Reading the interface of a minibinder for mL53

The starting design is a 71-residue minibinder that sits with its beta sheet against a strand and a helix of its target, the vertebrate large ribosomal subunit protein mL53. All structures and binding outcomes here are computed, and none has been measured.

Target sequence: MAAPKALINLKAVKEIAVQFCPFLRNVRATREFLARVNVERVRKTNYACVLRTDVRHDGSAPCVTVSFNDDEKLVMKSERLLCEEMLSAVQKLCQQKEPPSDTKK

Starting binder sequence: NPFQINMAFRVGGRILVILENENGEYELEPFGETEEEALEGVREVLEDYGVSEEDIEEVLEKVEEYIEKLN

Backbone model:
């Protein structure tokens, strides 16, 4: 309970792009990830973060791309990933990028 | 060397690795529960990108270090 709430902070994130084809199998984790980041508690940590959804019908594999304020990107080919794995990756990169702005060195 | 490991971590029973590619983009790759499975998976990913053998070995050494820290 406490860890998930404290770890989902989008201050370092400029954009989250979620791409999936709704007719494919194994897009549940991708849709779940979208739902988990598209809640008020998370969105309020950075309203400037753009959440983009790209619904495809061409059979392309699902993909989540996270663009950070420092122009780095995290690409997650989410067909083989669990939602918790993707959330953990985003949280860890956000923590890696936040310490200079909000913590003592 | 353009391909760098950013971090490795465990979620549930799987080891996940964040790899930086030549373009500065990170990719999240899920691997199995064991160090051997994770190292083999990283090698396959880098080979698919066309990474030189020398750079692959460098990344594998770093992955091994990260996985050791997870235990």
């Amino acid at each position: 309970m406490a860890a998930p709430k404290a770890l989902i902070n989008l201050k370092a994130v400029k954009e989250i792009a979620v791409q999936f084809c709704p007719f494919l199998r194994n897009v549940r984790a991708t849709r779940e990830f979208l739902a988990r980041v598209n809640v008020e508690r998370v969105r309020k940590t950075n309203y400037a973060c753009v959440l983009r959804t790209d619904v495809r019908h061409d059979g392309s594999a699902p993909c989540v791309t996270v663009s950070f304020n420092d122009d780095e990107k995290l690409v997650m080919k989410s067909e083989r990933l669990l939602c918790e794995e993707m959330l953990s990756a985003v949280q860890k990169l956000c923590q890696q990028k936040e310490p200079p702005s909000d913590t003592k060195k | 060397n353009p391909f760098q490991i950013n971090m490795a971590f465990r979620v549930g029973g799987r080891i996940l690795v964040i790899l930086e590619n030549e373009n500065g983009e990170y990719e999240l790759e899920p691997f199995g529960e064991t160090e051997e499975e994770a190292l083999e998976g990283v090698r396959e990913v880098l080979e698919d990108y066309g990474v030189s053998e020398e750079d692959i070995e460098e990344v594998l050494e770093k992955v091994e270090e990260y996985i050791e820290k997870l235990n």

The binder's third strand pairs with the target's strand through backbone hydrogen bonds, from Tyr26 to target Lys73 and Val75 and from Leu28 to target Val75. Binder residues Met7, Phe9, Val11, Leu16 and Ile18 cover the target helix between Glu84 and Leu93. At one end, binder Asn6 hydrogen-bonds to target Gln96; at the other, binder Arg14 forms a salt bridge with target Glu85.

Each step alters the incumbent, the best design so far, which stays in place unless a variant beats it. Below, residues numbered 72 or higher are the target's, and the rest are the binder's.

The first step puts phenylalanine in place of Met7, on the first strand. One would expect this variant to bind more weakly than the incumbent. Methionine lies against Lys92 and Leu93, and the ring keeps both while also reaching Gln96. The added contact brings no benefit, perhaps because a flexible chain fits this helix surface better than a rigid ring.

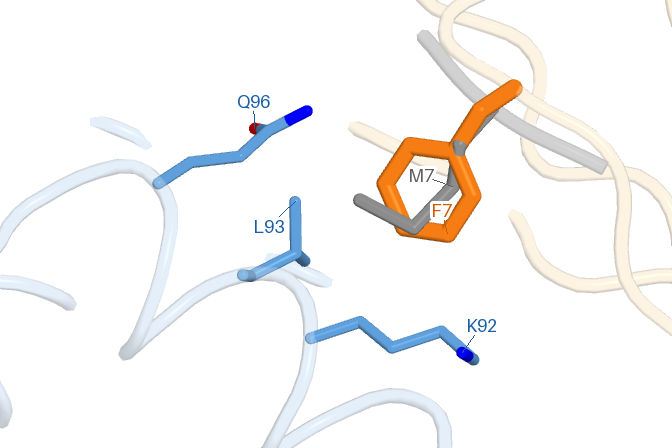
Phenylalanine in place of Met7 near Lys92, Leu93 and Gln96, with the old side chain gray, the new one orange and the target's residues blue. Here and below, any dashes link polar atoms that lie close in one sampled model; some don't hold up in repeat predictions, and the text doesn't count them.

Next come tyrosine in place of Phe9 and leucine in place of Arg14, on the first and second strands. Together they are predicted to impair binding severely. Phe9 rests on Ser88, Ala89 and Lys92, while Arg14 holds Glu85 and the backbone of Arg80. The variant has no reliable placement on the target. Leucine cannot make arginine's polar bonds, and tyrosine brings a hydroxyl to a packed site, but this step cannot separate their effects.

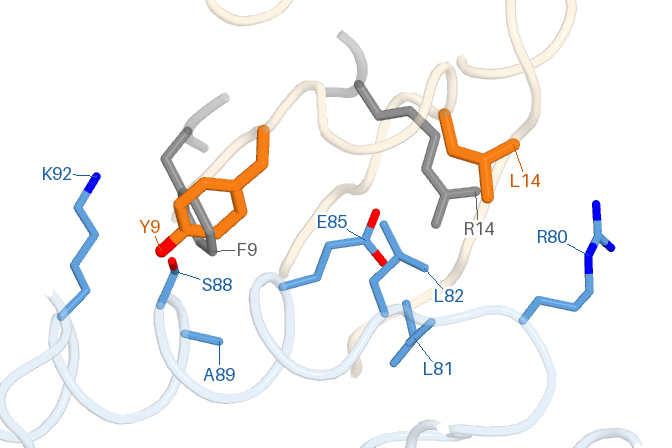
Tyrosine in place of Phe9 and leucine in place of Arg14, with target residues including Arg80, Glu85, Ala89 and Lys92.

With alanine in place of Pro30, on the fourth strand, the predicted binding outlook is positive. Proline sits against Arg80 and Leu81, whereas alanine only grazes Leu81 and Glu85, so the contacts do not explain the gain. Possibly the strand settles better without proline's backbone constraint. This variant becomes the incumbent.

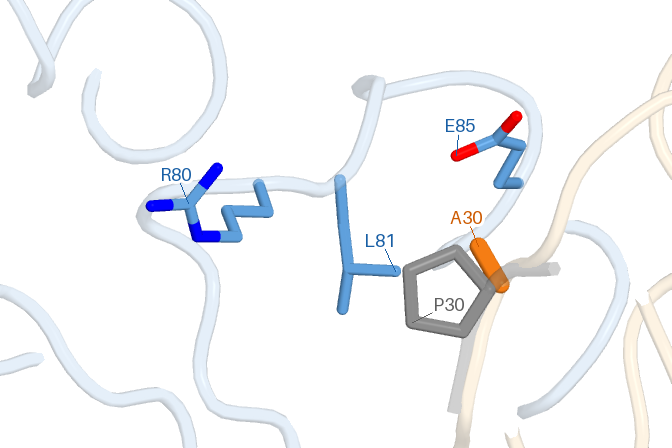
Alanine in place of Pro30, beside Arg80, Leu81 and Glu85.

Phenylalanine in place of Ile18, on the second strand, is likely to be very detrimental to binding. The ring keeps isoleucine's contacts with Ala89 and Leu93 and adds Leu74, but the hydrogen bond from Asn6 to Gln96 disappears. A plausible reading is that the extra bulk nudges the sheet out of position.

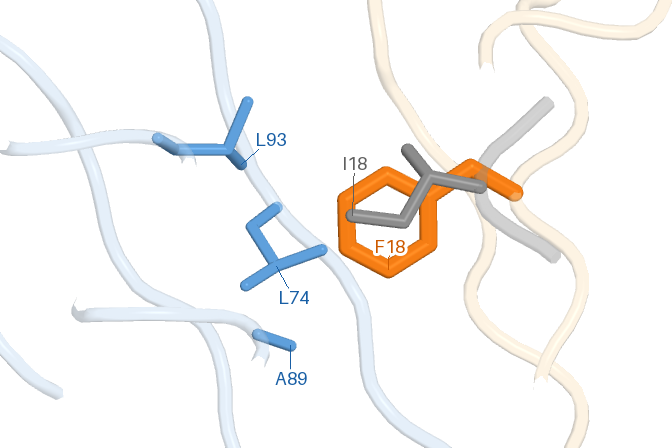
Phenylalanine in place of Ile18, among Leu74, Ala89 and Leu93.

Threonine in place of Leu16, on the same strand, performs far worse than the incumbent in the prediction. Leucine leans on Glu85, whose side chain has a nonpolar stem beneath its charged tip. With threonine, no dependable complex emerges, suggesting that a shorter, more polar residue cannot supply that cover.

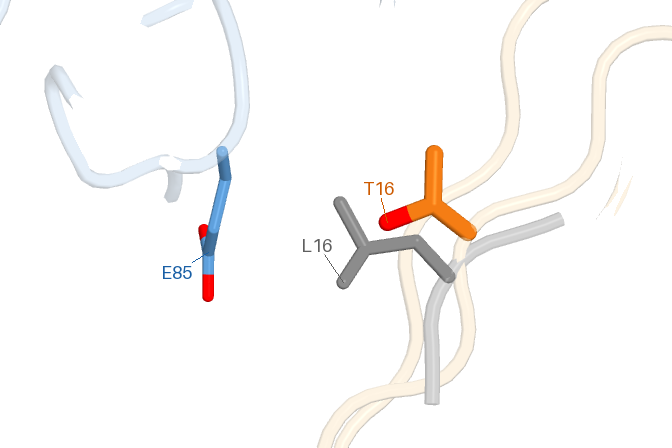
Threonine in place of Leu16 near Glu85, with the variant laid onto the earlier design's pose.

With glycine in place of Arg14, one would expect much weaker binding. Glycine has no side chain to bond with Glu85 or the Arg80 backbone, and the binder's position becomes uncertain. It may also loosen the strand. Losing arginine can therefore be costly even with Phe9 intact.

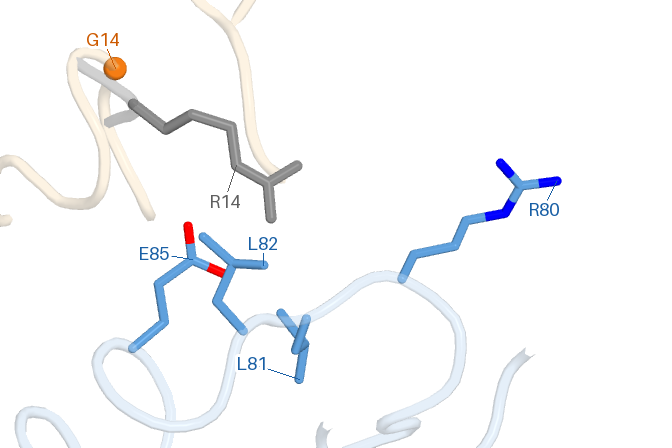
Glycine in place of Arg14, laid onto the earlier design's pose beside Arg80, Leu81, Leu82 and Glu85.

The next step combines threonine in place of Asn6, on the first strand, with phenylalanine in place of Leu28, on the third. The pair sharply impairs predicted binding. Threonine merely brushes Gln96, giving up the hydrogen bond. In the incumbent, Leu28 nestles among Met76, Leu81, Met86 and Ala89; the ring loses Met86 and the backbone bond to Val75 while picking up Leu74 and Glu85. Tyr26 also gains a hydrogen bond and packing with Lys97. The ring may be disturbing the strand pairing, although neither change is isolated.

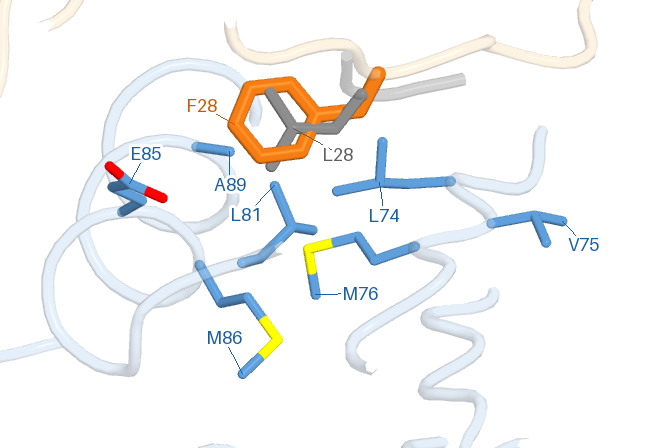
Phenylalanine in place of Leu28, with target residues including Val75, Met76, Leu81, Met86 and Ala89.

For glutamine in place of Asn6 together with tryptophan in place of Tyr26, the computed outlook is neutral. Glutamine makes no lasting target contact. Tryptophan loses tyrosine's hydrogen bond to Glu72 and its packing on Lys73, but still covers Glu72, Leu74 and Leu93 and keeps the backbone pairing. Elsewhere, Ile18 reaches Leu74, Glu25 reaches Val75, and Glu20 no longer sits near the like-charged Glu72. Gains and losses may cancel, and the incumbent stays.

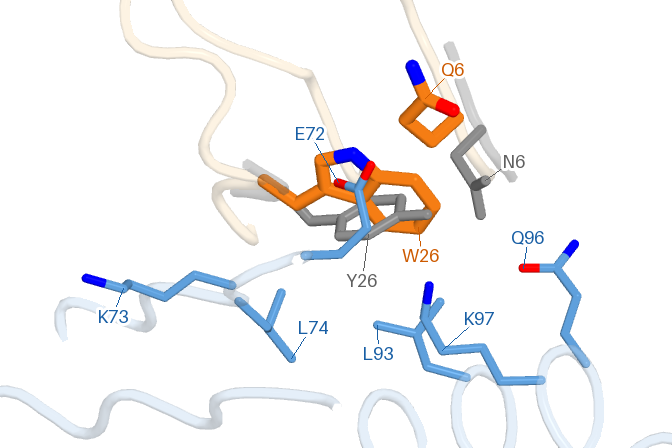
Tryptophan in place of Tyr26 and glutamine in place of Asn6, with target residues including Glu72, Leu74, Leu93 and Gln96.

Arginine in place of Leu28 is likely to be highly detrimental to binding. Leucine's neighbors, Met76, Leu81, Met86 and Ala89, are all nonpolar, and the arginine variant finds no convincing docked arrangement. Burying a charge among them, without a partner, is the probable cost.

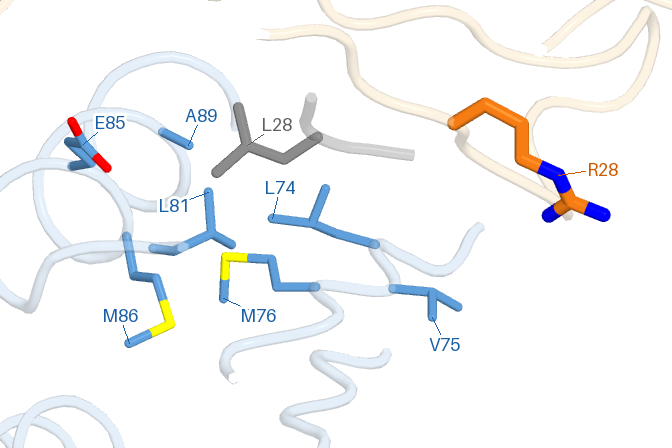
Arginine in place of Leu28, laid onto the earlier design's pose near Met76, Leu81, Met86 and Ala89.

Aspartate in place of Asn6 performs on par with the incumbent in the prediction. Nearly the same shape as asparagine, it preserves the hydrogen bond to Gln96, so this site appears to tolerate a negative charge. Glu25 gains contact with Lys73 and Leu28 loses its backbone bond to Val75, with no net effect. The change is not kept.

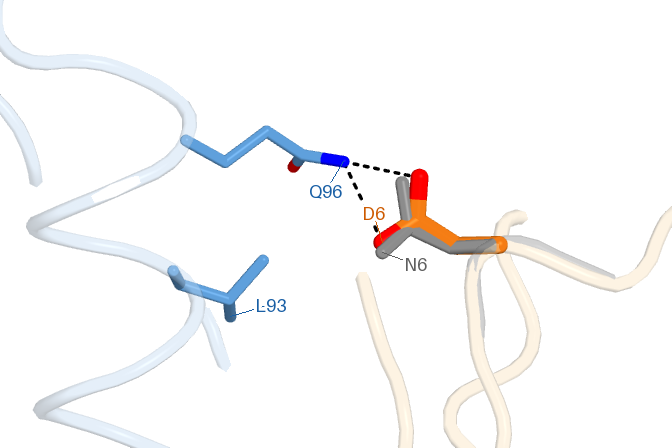
Aspartate in place of Asn6, near Leu93 and Gln96.

With histidine in place of Asn6, one would expect tighter binding. Histidine keeps the hydrogen bond to Gln96 and also lays its ring against that residue, while Met7 shifts from Leu93 to Gln96. Of the residues tried here, only histidine both bonds and packs, which may explain its advantage. It joins Ala30 in the new incumbent.

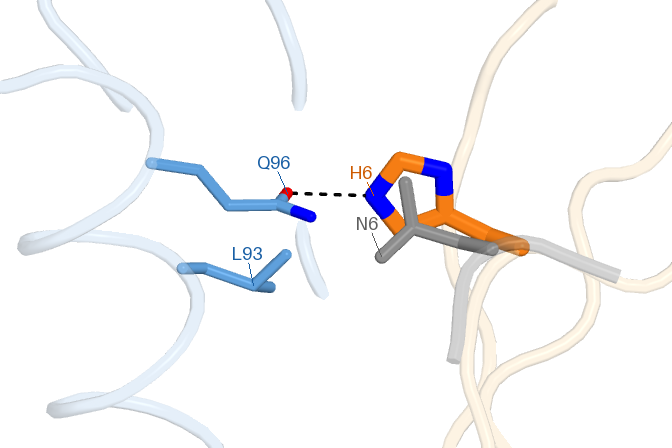
Histidine in place of Asn6, near Leu93 and Gln96.

Tyrosine in place of Ile18 is predicted to impair binding greatly. Isoleucine now contacts just Leu93; tyrosine adds Leu74 and Ala89 and hydrogen-bonds to the Ala89 backbone. Salt bridges appear from Glu27 to Lys77 and from Glu29 to Arg80, but Met7 leaves Lys92 and Tyr26 stops packing on Lys73. Both aromatic residues tried here add local contacts while disrupting others, which suggests that the space is too small for a ring.

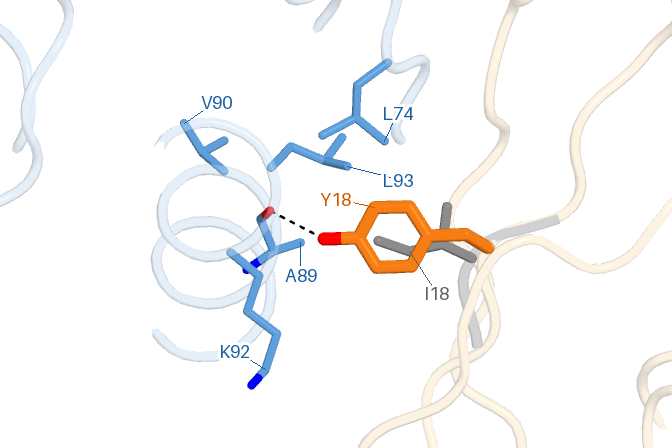
Tyrosine in place of Ile18, with Leu74, Ala89, Val90, Lys92 and Leu93.

For methionine in place of Arg14, the predicted outlook is negative. Methionine just skims Glu85, with no salt bridge and no bond to the Arg80 backbone. The penalty is milder than glycine's was, so a long side chain may be worth something, but the full benefit seems to need arginine's charged, hydrogen-bonding tip.

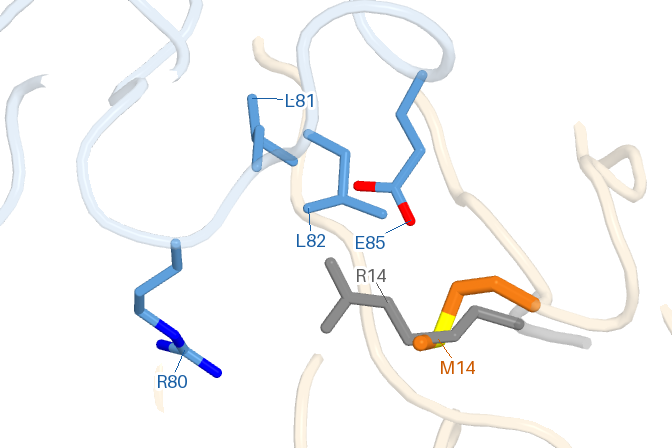
Methionine in place of Arg14, beside Arg80, Leu81, Leu82 and Glu85.

Arginine in place of Leu28, now in the design carrying His6, is likely to be very damaging to binding. Leucine occupies the same nonpolar pocket as before, and the variant again lacks a trustworthy pose. The improvement at the far end of the interface apparently cannot offset a charge here.

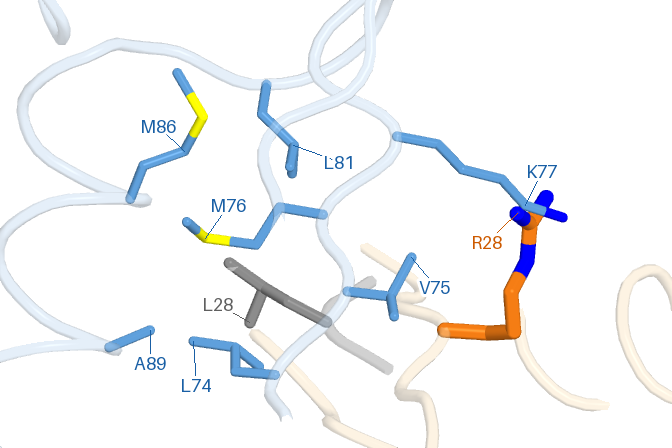
Arginine in place of Leu28, laid onto the earlier design's pose with target residues including Met76, Lys77, Leu81 and Met86.

Glutamine in place of Tyr26 performs about as well as the incumbent in the prediction and is not adopted. It keeps the hydrogen bond to Glu72, the contact with Leu74 and the backbone pairing, but gives up packing on Glu72, Lys73 and Leu93. Meanwhile Ile18 meets Leu74, and Glu25 and Glu27 meet Val75. Taken with the tryptophan variant, this suggests that the backbone matters more here than the ring.

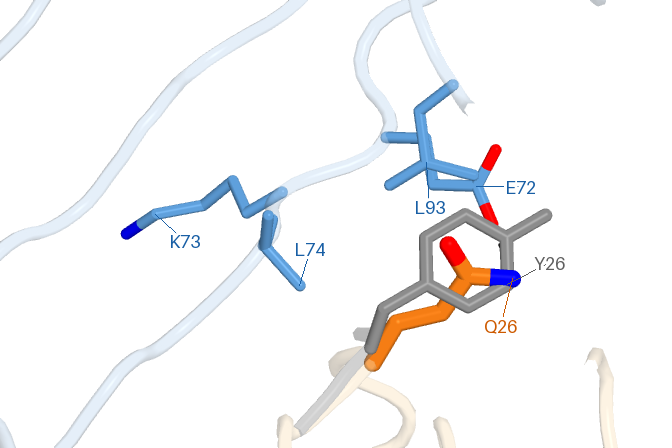
Glutamine in place of Tyr26, beside Glu72, Lys73, Leu74 and Leu93.

With proline in place of Gly24, at the start of the third strand, one would expect far weaker binding. Glycine scarcely meets Glu72, yet the variant cannot be placed with confidence, so lost contacts are an unlikely explanation. Glycine permits backbone angles that proline forbids, and the change may distort the turn leading into the pairing strand.

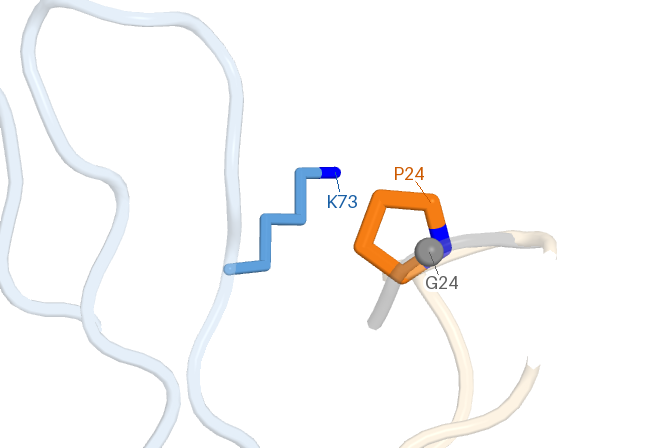
Proline in place of Gly24 near Lys73, with the variant laid onto the earlier design's pose.

Alanine in place of Glu29, in the loop after that strand, impairs predicted binding. Glutamate has only a glancing contact with Leu81, and alanine has no stable one. Glu27 gains a salt bridge to Lys77 and Phe31 gains Leu81, while Tyr26 loses packing on Lys73. These shifts do not clearly explain the result, though a negative charge may suit the neighborhood of Lys77 and Arg80.

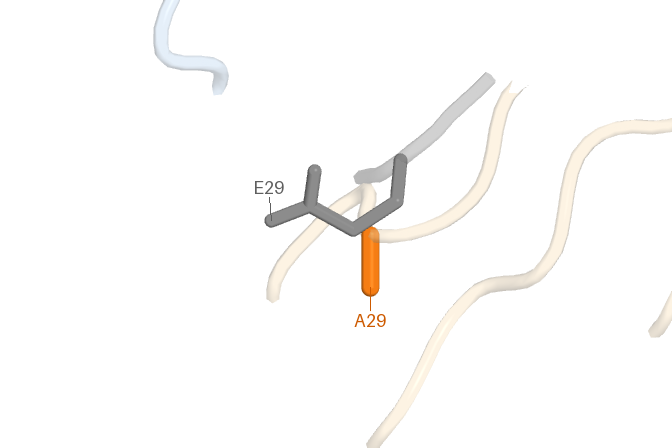
Alanine in place of Glu29, with no target residue close enough to be drawn.

For valine in place of Glu27, on the third strand, together with alanine in place of Gly41, in the first helix, the computed outlook is positive. Glu27 lightly touches Leu74 and Val75, valine lightly touches only Val75, and neither residue at position 41 has a steady target contact. Nearby, Leu28 gains a backbone hydrogen bond with Lys77, Glu29 settles against Lys77, and Phe31 meets Arg80, while Ile18 loses Leu93 and Leu28 loses Ala89. Valine favors strands and alanine favors helices, so either or both may steady the fold. Both are kept.

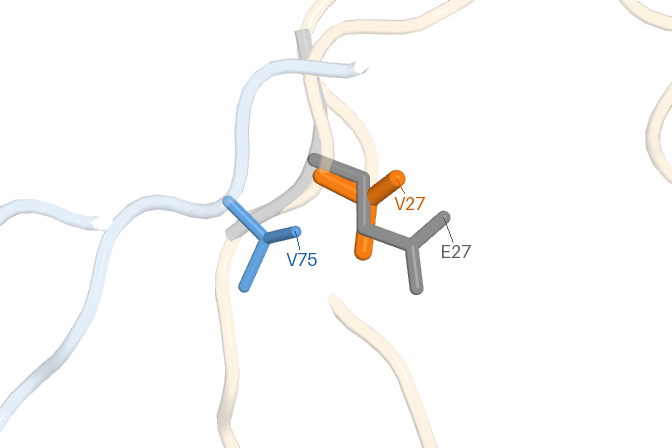
Valine in place of Glu27, beside Val75.

That variant is the best design overall. It carries His6, Val27, Ala30 and Ala41, has a confidently modelled interface, and is predicted to bind far better than the start.

Final binder sequence: NPFQIHMAFRVGGRILVILENENGEYVLEAFGETEEEALEAVREVLEDYGVSEEDIEEVLEKVEEYIEKLN

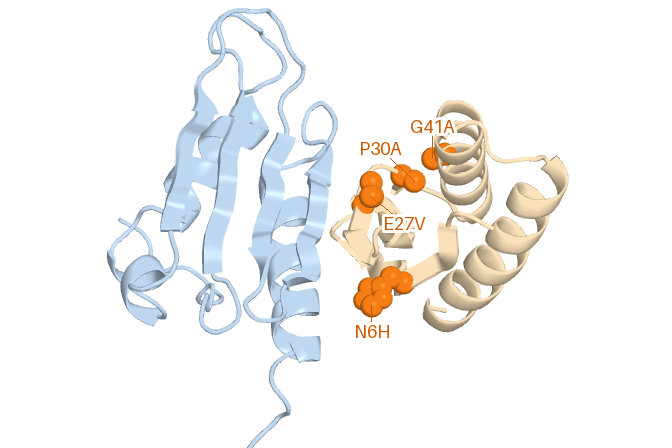
The whole final complex, with the target pale blue, the binder pale orange and the side chains that differ from the start as orange spheres.

The predictions favor a binder that pairs its backbone with the target strand at Lys73, Val75 and Lys77, through positions 26 and 28. The side chain at 26 can vary, whereas 28 does best with leucine against the target's nonpolar Met76 and Leu81. Along the target helix, they favor arginine at 14 for Glu85 and the Arg80 backbone, leucine at 16, compact isoleucine at 18, flexible methionine at 7, and histidine at 6 to bond with and pack against Gln96. Phe9 and Val11 complete that surface, though neither is tested alone. Around it, they favor glycine at 24, glutamate at 29, alanine at 30, and the pairing of Val27 with Ala41.

They argue against aromatic rings at 7 and 18, a positive charge at 28, a short polar residue at 16, removal of the charge at 14, and proline at 24 or 30. On this target, extra contacts from a bulkier side chain do not by themselves mean better predicted binding.